# Minibinder design against a Bacteroidota response regulatory domain-containing protein

The target is a response regulatory domain-containing protein from Bacteroidota.

Target sequence: MTKLFKFFLAICLIKKKIEMNIINNKLDKIDKTILIVDDNPDYLKEMEEVVGSFGFKTIIANGQKKAEEILEHTKPDLAIYDLVMEKDDSGFILSYRTKKKYPNLPIIMISAVTSKRGMTFSLDTKLEKQWIKADVFLPKGIRYDQLHREIEKLLKM

Starting binder, 65 residues: PLPEHKRLEAAYNASTDPQEKLALVKQMLRAYEEYADNGEDRFAREAFFLRSEIKQRDPAIFRLD

Structure prediction before any mutation:
């Protein structure tokens, strides 16, 4: 077997490996489903379009009750919850119940700059992590490229 | 009788012992989890916001754990 033939075979194998990696990356994004929960219909539609543009499948719910119904039959790969929906703590209750059912499901809590009671929230102590089941808090004004990076980080992509 | 979160708040404000204050915050956590499980929103809301108010007012207690 000549050196030229062996070199050609090596290039073909490298090229085939690169092509398979590209296909696998596309399939991974298609296979990921993001649950988006918010009681504001305009925001919900915007988030569906934005998250869909990242290459993810989306499931939407217009509140805590609908989201709980969906979670009885469907396990998403990641969830994005608004904090204030039916009630001031609907997002926290939904996160708690979601983690009880699916302990490893990543949850992003998105909220206005301040809570309705003027409080801010953090996950900087063990005791707070016991009370707050969301993995990340983000402001509603977050840039969508930053949201995309947070989603990929939690999905380990 | 006072609701659970109001009793916990009064006990917290009367205490001068940081370890007793920490134990009261942990009781607020258990009260919130119990109400989150059972769907009683009033206690879940008040226990969670009481904990959050204490975190803003007295963050050193949260570092004792």
């Amino acid at each position: 077997m000549t050196k030229l033939f062996k070199f050609f075979l090596a290039i073909c194998l490298i090229k085939k490996k690169i092509e398979m990696n590209i296909i696998n990356n596309k399939l991974d994004k298609i296979d990921k489903t993001i649950l988006i929960v918010d009681d504001n219909p305009d925001y919900l539609k915007e988030m569906e379009e934005v998250v869909g543009s990242f290459g993810f499948k989306t499931i939407i719910a217009n509140g805590q009750k609908k989201a709980e119904e969906i979670l009885e039959h469907t396990k998403p790969d990641l969830a994005i919850y608004d904090l204030v929906m039916e009630k001031d703590d609907s997002g926290f209750i939904l996160s708690y119940r979601t983690k009880k059912k699916y302990p490893n499901l990543p949850i992003i809590m998105i909220s206005a700059v301040t809570s309705k009671r003027g409080m801010t929230f953090s996950l900087d102590t063990k005791l707070e992590k016991q009370w707050i089941k969301a993995d990340v808090f983000l402001p509603k004004g977050i840039r969508y490229d930053q949201l995309h990076r947070e989603i990929e980080k939690l999905l380990k992509m | 009788p006072l609701p659970e979160h109001k009793r916990l708040e009064a006990a917290y404000n009367a205490s001068t012992d940081p370890q007793e204050k920490l134990a009261l915050v942990k009781q607020m956590l258990r009260a919130y989890e119990e109400y989150a499980d059972n769907g009683e929103d009033r206690f879940a809301r008040e226990a969670f916001f009481l904990r959050s108010e204490i975190k803003q007012r007295d963050p050193a207690i949260f570092r004792l754990d």

All structures and binding outcomes here are computed predictions, and none comes from an experiment.

1. With L29A, in the binder's helix 2, predicted affinity is much higher than for the starting design. L29 lies against target Q130 and W131, while alanine touches only W131. Elsewhere, binder Y32 gains contact with target F92 and a hydrogen bond to its backbone, and binder D41 bonds to target Q64, although helix 3 loses contacts with target D88 and D89. Leucine may fit this spot awkwardly, keeping the helices from settling. The variant becomes the incumbent, the best design so far.

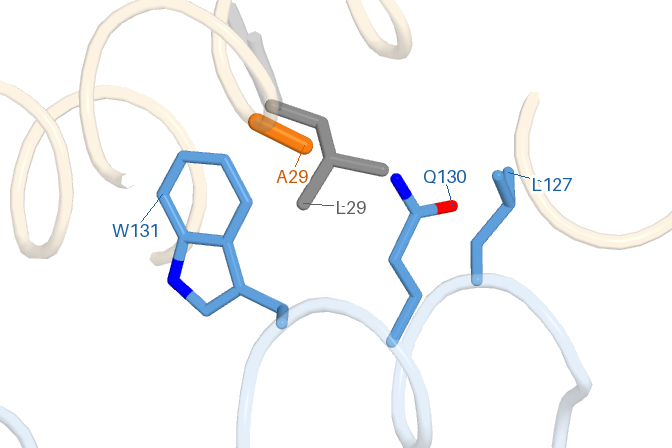
L29A beside target L127, Q130 and W131, with the old side chain gray, the new one orange and the target's residues blue. Only one of the repeated predictions is pictured each time, with dashes for its possible hydrogen bonds; only those that persist from model to model count as bonds in the text.

2. Predicted affinity rises with K26H/R51Q. In helix 2, H26 meets target L127, where lysine had no steady partner. In helix 3, Q51 rests against target W131 as arginine did. Binder V25 also gains contact with L127, and binder A29 with target Q130. Better coverage of L127 could explain the gain, but the replacements are not separated, and both pass into the new incumbent.

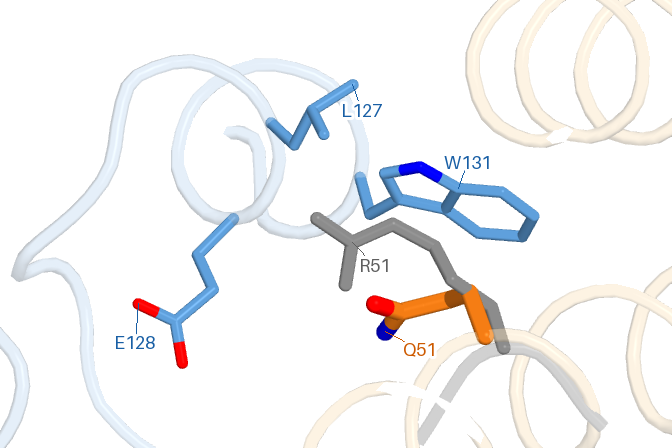
R51Q with target L127, E128 and W131.

3. D41W/F49L, both in helix 3, is predicted to destabilize the complex severely. Binder D41 makes a hydrogen bond to target Q64 and a salt bridge to target R97, and touches target I93. Tryptophan lies against I93 and R97 but replaces neither polar link. Binder F49 covers target V84 and F92, whereas the smaller leucine finds no lasting contact. Either loss could be costly, and the incumbent stays.

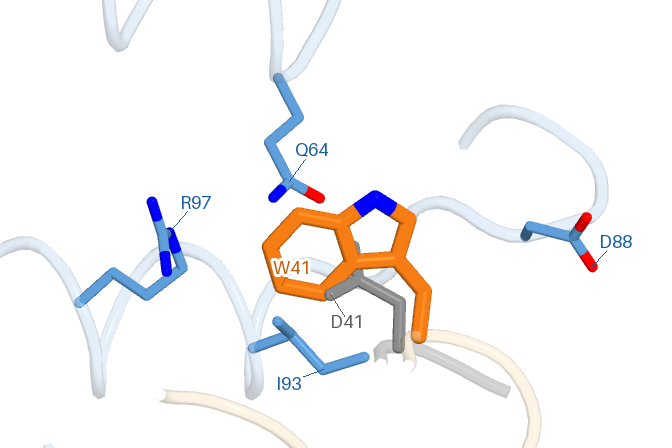
D41W with target Q64, D88, I93 and R97.

4. For A47M/F48N, also in helix 3, predicted affinity is far lower. Binder F48 sits in a hydrophobic cluster of target F92, F121, W131 and I132. Asparagine offers only a hydrogen bond to W131, and the binder shifts position. M47 makes no steady contact, where alanine just grazed W131. Losing the ring from the cluster is the likelier cause, though the pair does not prove it. Neither replacement is kept.

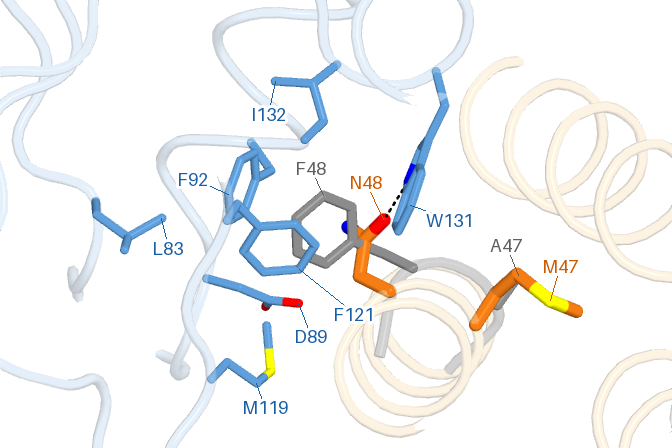
A47M/F48N with target L83, D89, F92, M119, F121, W131 and I132.

5. Predicted affinity falls sharply with D37Y/D41Y. Binder D37, in helix 2, hydrogen-bonds to target Y96 and forms a salt bridge with target K100; Y37 has only a backbone hydrogen bond to target R97. Y41 touches target I93 and bonds to R97, but loses the link to target Q64. Both salt bridges are gone, which suggests that neutral rings are poor substitutes for carboxylates opposite this basic patch. The incumbent keeps its aspartates.

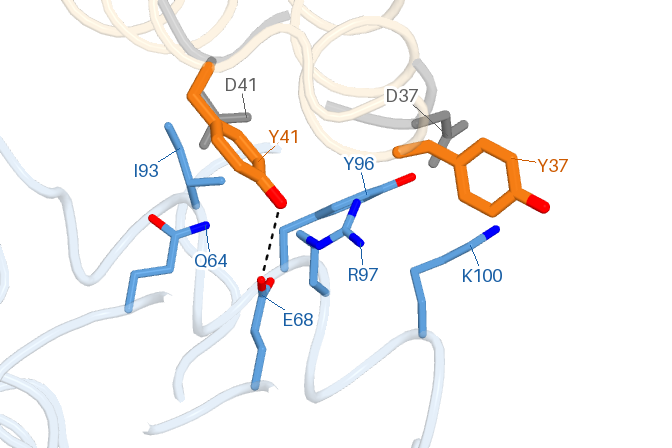
D37Y/D41Y with target Q64, E68, I93, Y96, R97 and K100.

6. Q51K leaves predicted affinity about unchanged. Lysine lies against target W131 as glutamine does, and binder E53 loses contact with target M119. Arginine, glutamine and lysine all touch this ring, perhaps through the methylene groups they share. The incumbent retains Q51.

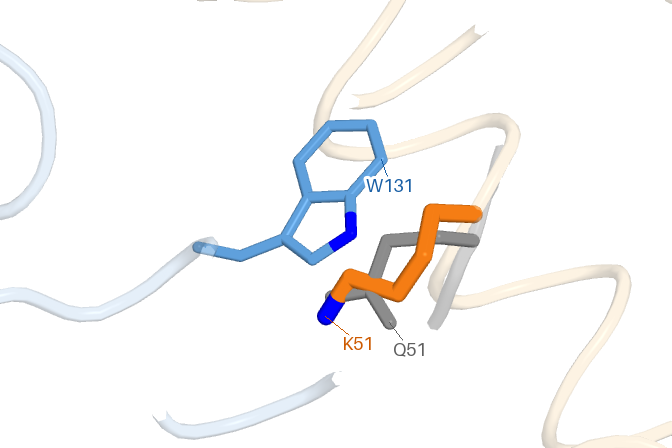
Q51K beside target W131.

7. With F48I, predicted affinity is lower. Isoleucine still reaches target F92 and W131, but not F121 or I132. Binder Y32, R45 and F49 also lose contact with F92, and new contacts, including a hydrogen bond from binder S52 to the backbone of target T120, do not compensate. This single replacement suggests that hydrophobicity is not enough: the ring's reach and flat shape seem to organize the surrounding interface. F48 stays.

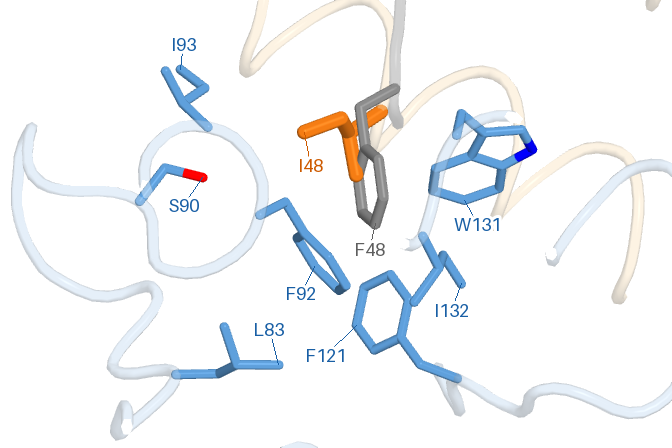
F48I with target L83, S90, F92, I93, F121, W131 and I132.

8. Q51K/D65A is predicted to destabilize the complex. K51 again rests on target W131. Binder D65, the C-terminal residue, only brushes target K126 and L127, and alanine brushes L127 alone. Since Q51K by itself makes little difference, suspicion falls on D65A. A weak attraction to K126 may be lost, but such marginal contacts explain little. The incumbent is unchanged.

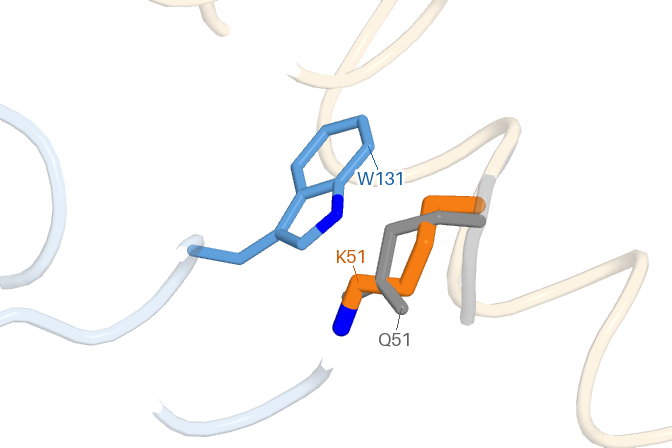
Q51K, from the Q51K/D65A variant, beside target W131.

9. D41F/R45I gives a far lower predicted affinity. The variant cannot be placed reliably on the target, so its contacts are unknown. In the incumbent, D41 links to target Q64 and R97, and R45, a turn further along helix 3, lies against target D88 and F92. Two nonpolar side chains plausibly suit this partly charged surface badly. The variant is dropped.

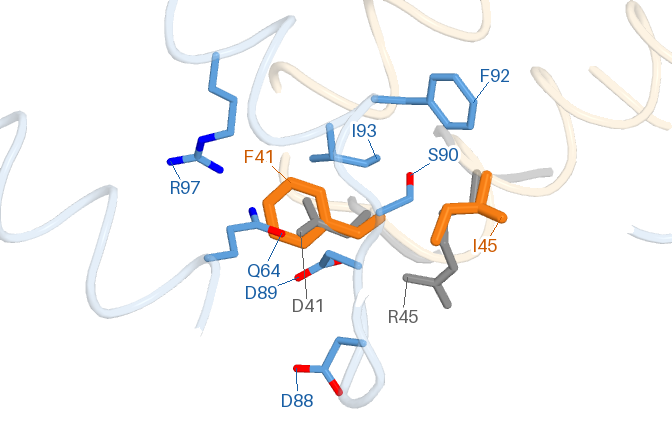
D41F/R45I with target Q64, D88, D89, S90, F92, I93 and R97.

10. Under E33D/F62L, predicted affinity falls steeply. Both smaller side chains keep their partners: D33 in helix 2 touches target Y96, and L62 in helix 4 touches target L127. Elsewhere, binder A29 loses target Q130 and binder Y32 loses target W131, while Y32 gains Y96. Helix 2 may sit differently, but the contacts do not account well for so large a drop. Neither replacement is carried forward.

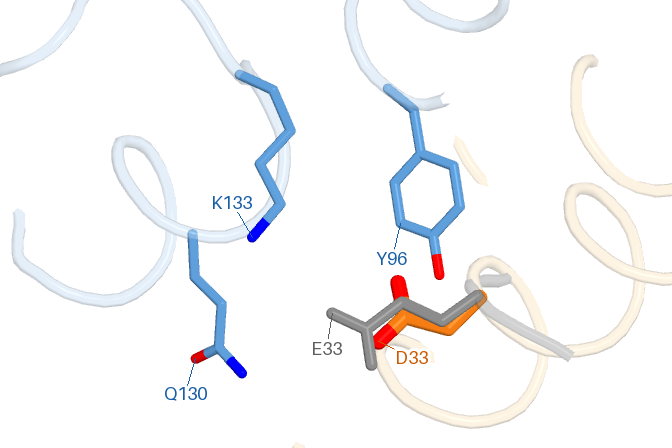
E33D with target Y96, Q130 and K133.

11. A36R/F48Y is predicted to destabilize the complex greatly. No trustworthy binding arrangement emerges. In the incumbent, A36 in helix 2 sits against target Y96 and makes a backbone hydrogen bond to target R97. Arginine would bring bulk and positive charge near R97, while Y48 would add a hydroxyl to the hydrophobic cluster. Either could be responsible, and the incumbent stands.

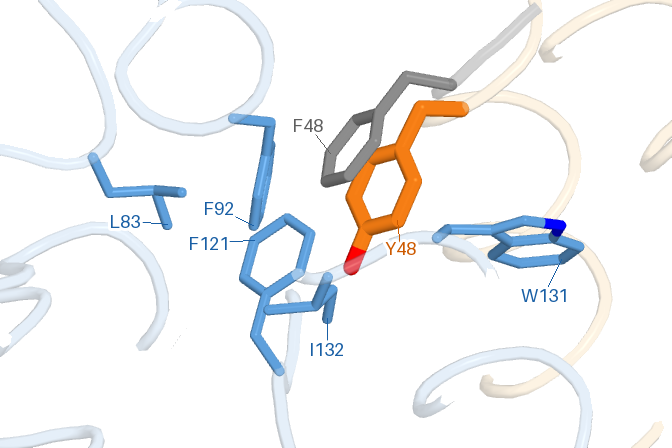
F48Y with target L83, F92, F121, W131 and I132.

12. Predicted affinity is much lower for A36M/G39Q. Its placement is also too uncertain to yield contacts. Binder G39 lies in the loop between helices 2 and 3, just within reach of target R97. Methionine may crowd target Y96, as arginine may have done, or the turn may need glycine's flexibility. A36 and G39 remain.

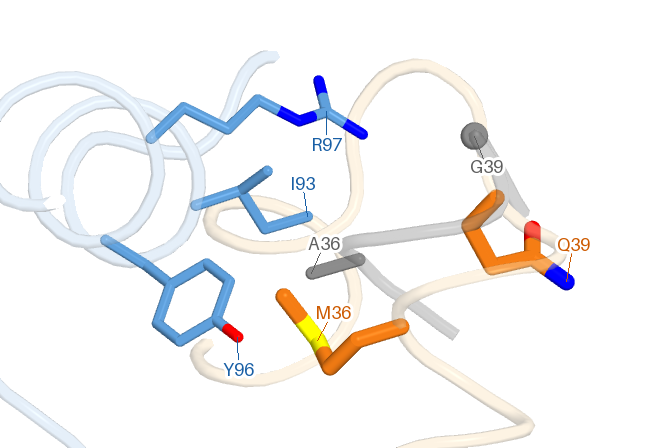
A36M/G39Q, with the variant laid onto the earlier design's pose, near target I93, Y96 and R97.

13. With N13Q/F49E, predicted affinity falls. Position 13, in helix 1, has no steady target contact with either side chain. E49 gains a salt bridge to target R117 and touches target M119, but gives up the phenyl ring's contacts with target V84 and F92. An exposed ion pair probably does not repay that lost hydrophobic contact. The variant is set aside.

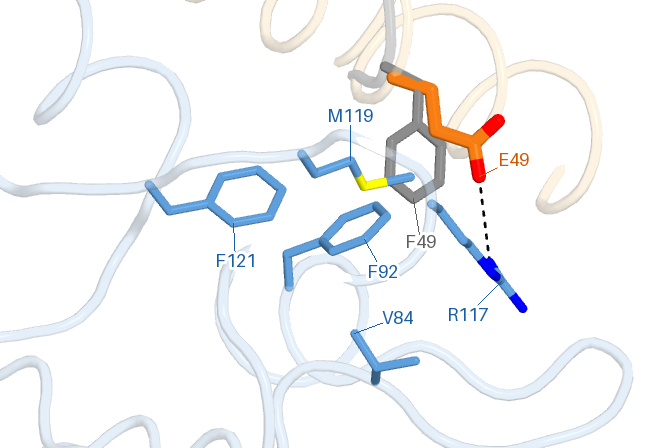
F49E with target V84, F92, R117, M119 and F121.

14. D37E/F48L lowers predicted affinity by a wide margin. E37 preserves the salt bridge to target K100 but loses the hydrogen bond and contact with target Y96, so charge alone does not reproduce aspartate's fit. L48, like isoleucine, misses target F121 and I132, and binder Y32 and R45 again lose target F92. Both replacements may contribute, and the incumbent holds.

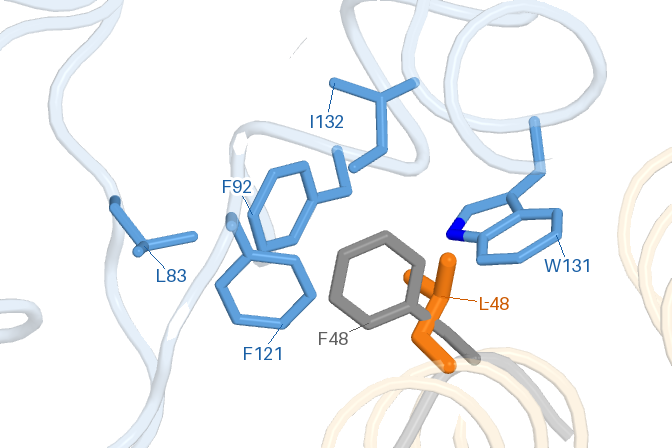
F48L with target L83, F92, F121, W131 and I132.

15. For D37L/F49Y, predicted affinity is far lower. L37 touches target Y96 but can neither hydrogen-bond to it nor pair with target K100. Y49 contacts target M119 in place of V84 and F92. The hydrogen bonds from binder Y32 to target F92 and from binder D41 to target Q64 also disappear. These losses seem to outweigh new bonds between binder H26 and target Q130. Neither replacement is adopted.

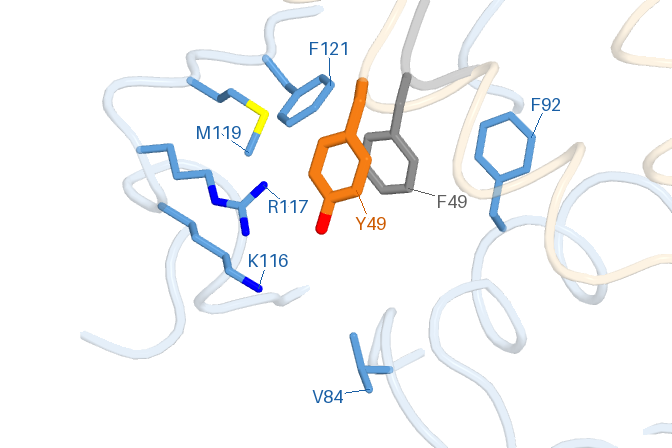
F49Y with target V84, F92, K116, R117, M119 and F121.

16. M28L/A29H, in helix 2, is predicted to stabilize the complex. L28 keeps methionine's contact with target W131. H29 touches target Q130 and W131, as alanine does, and adds a hydrogen bond to the Q130 backbone, while binder K55 gains one to the backbone of target T120. Position 29 therefore need not be small, and histidine may supply a polar contact that the original leucine could not. Credit cannot be divided between the replacements, and both enter the new incumbent.

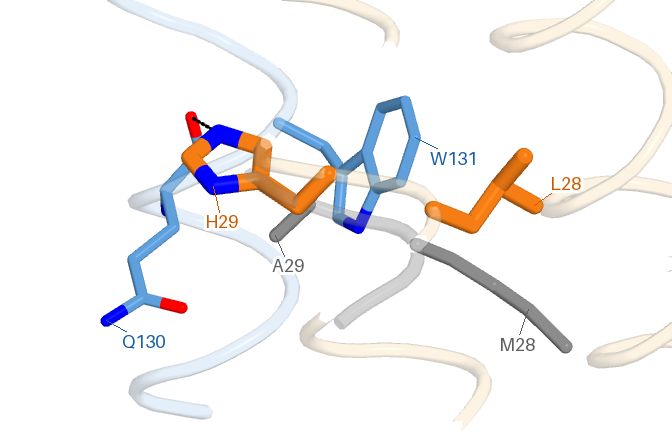
M28L/A29H with target Q130 and W131.

This incumbent is the best design overall, with a confidently modelled interface and a much higher predicted affinity than the start. It carries K26H/M28L/L29H/R51Q.

Final binder: PLPEHKRLEAAYNASTDPQEKLALVHQLHRAYEEYADNGEDRFAREAFFLQSEIKQRDPAIFRLD

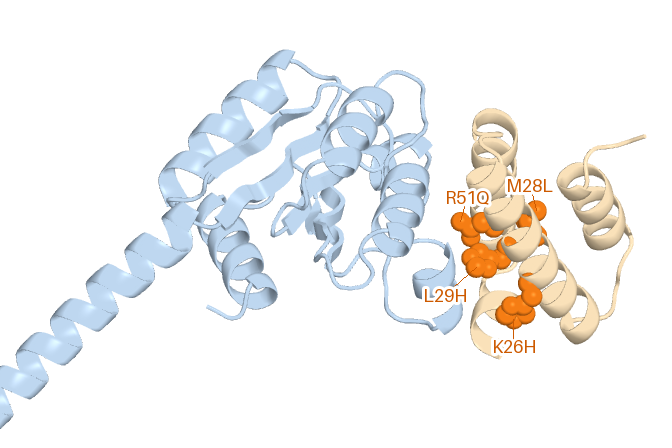
The whole final complex, with the target pale blue, the binder pale orange and the side chains that differ from the start as orange spheres.

The predictions favor a binder that fills the target's F92, F121, W131 and I132 cluster with phenylalanine at position 48, flanked by binder Y32 and by binder F49 over target V84 and F92. Around target W131, they favor leucine with histidine at binder positions 28 and 29, and accept glutamine or lysine at 51. Binder V25 and F62 cover target L127. On the polar side, they favor aspartate at binder position 37 for target Y96 and K100, and at 41 for target Q64 and R97.

The predictions argue against leucine at binder position 29 and a smaller side chain at 48. They also discourage replacing either aspartate or F49, enlarging A36, or changing E33, G39, R45, F62 or D65, although that evidence comes entirely from paired replacements.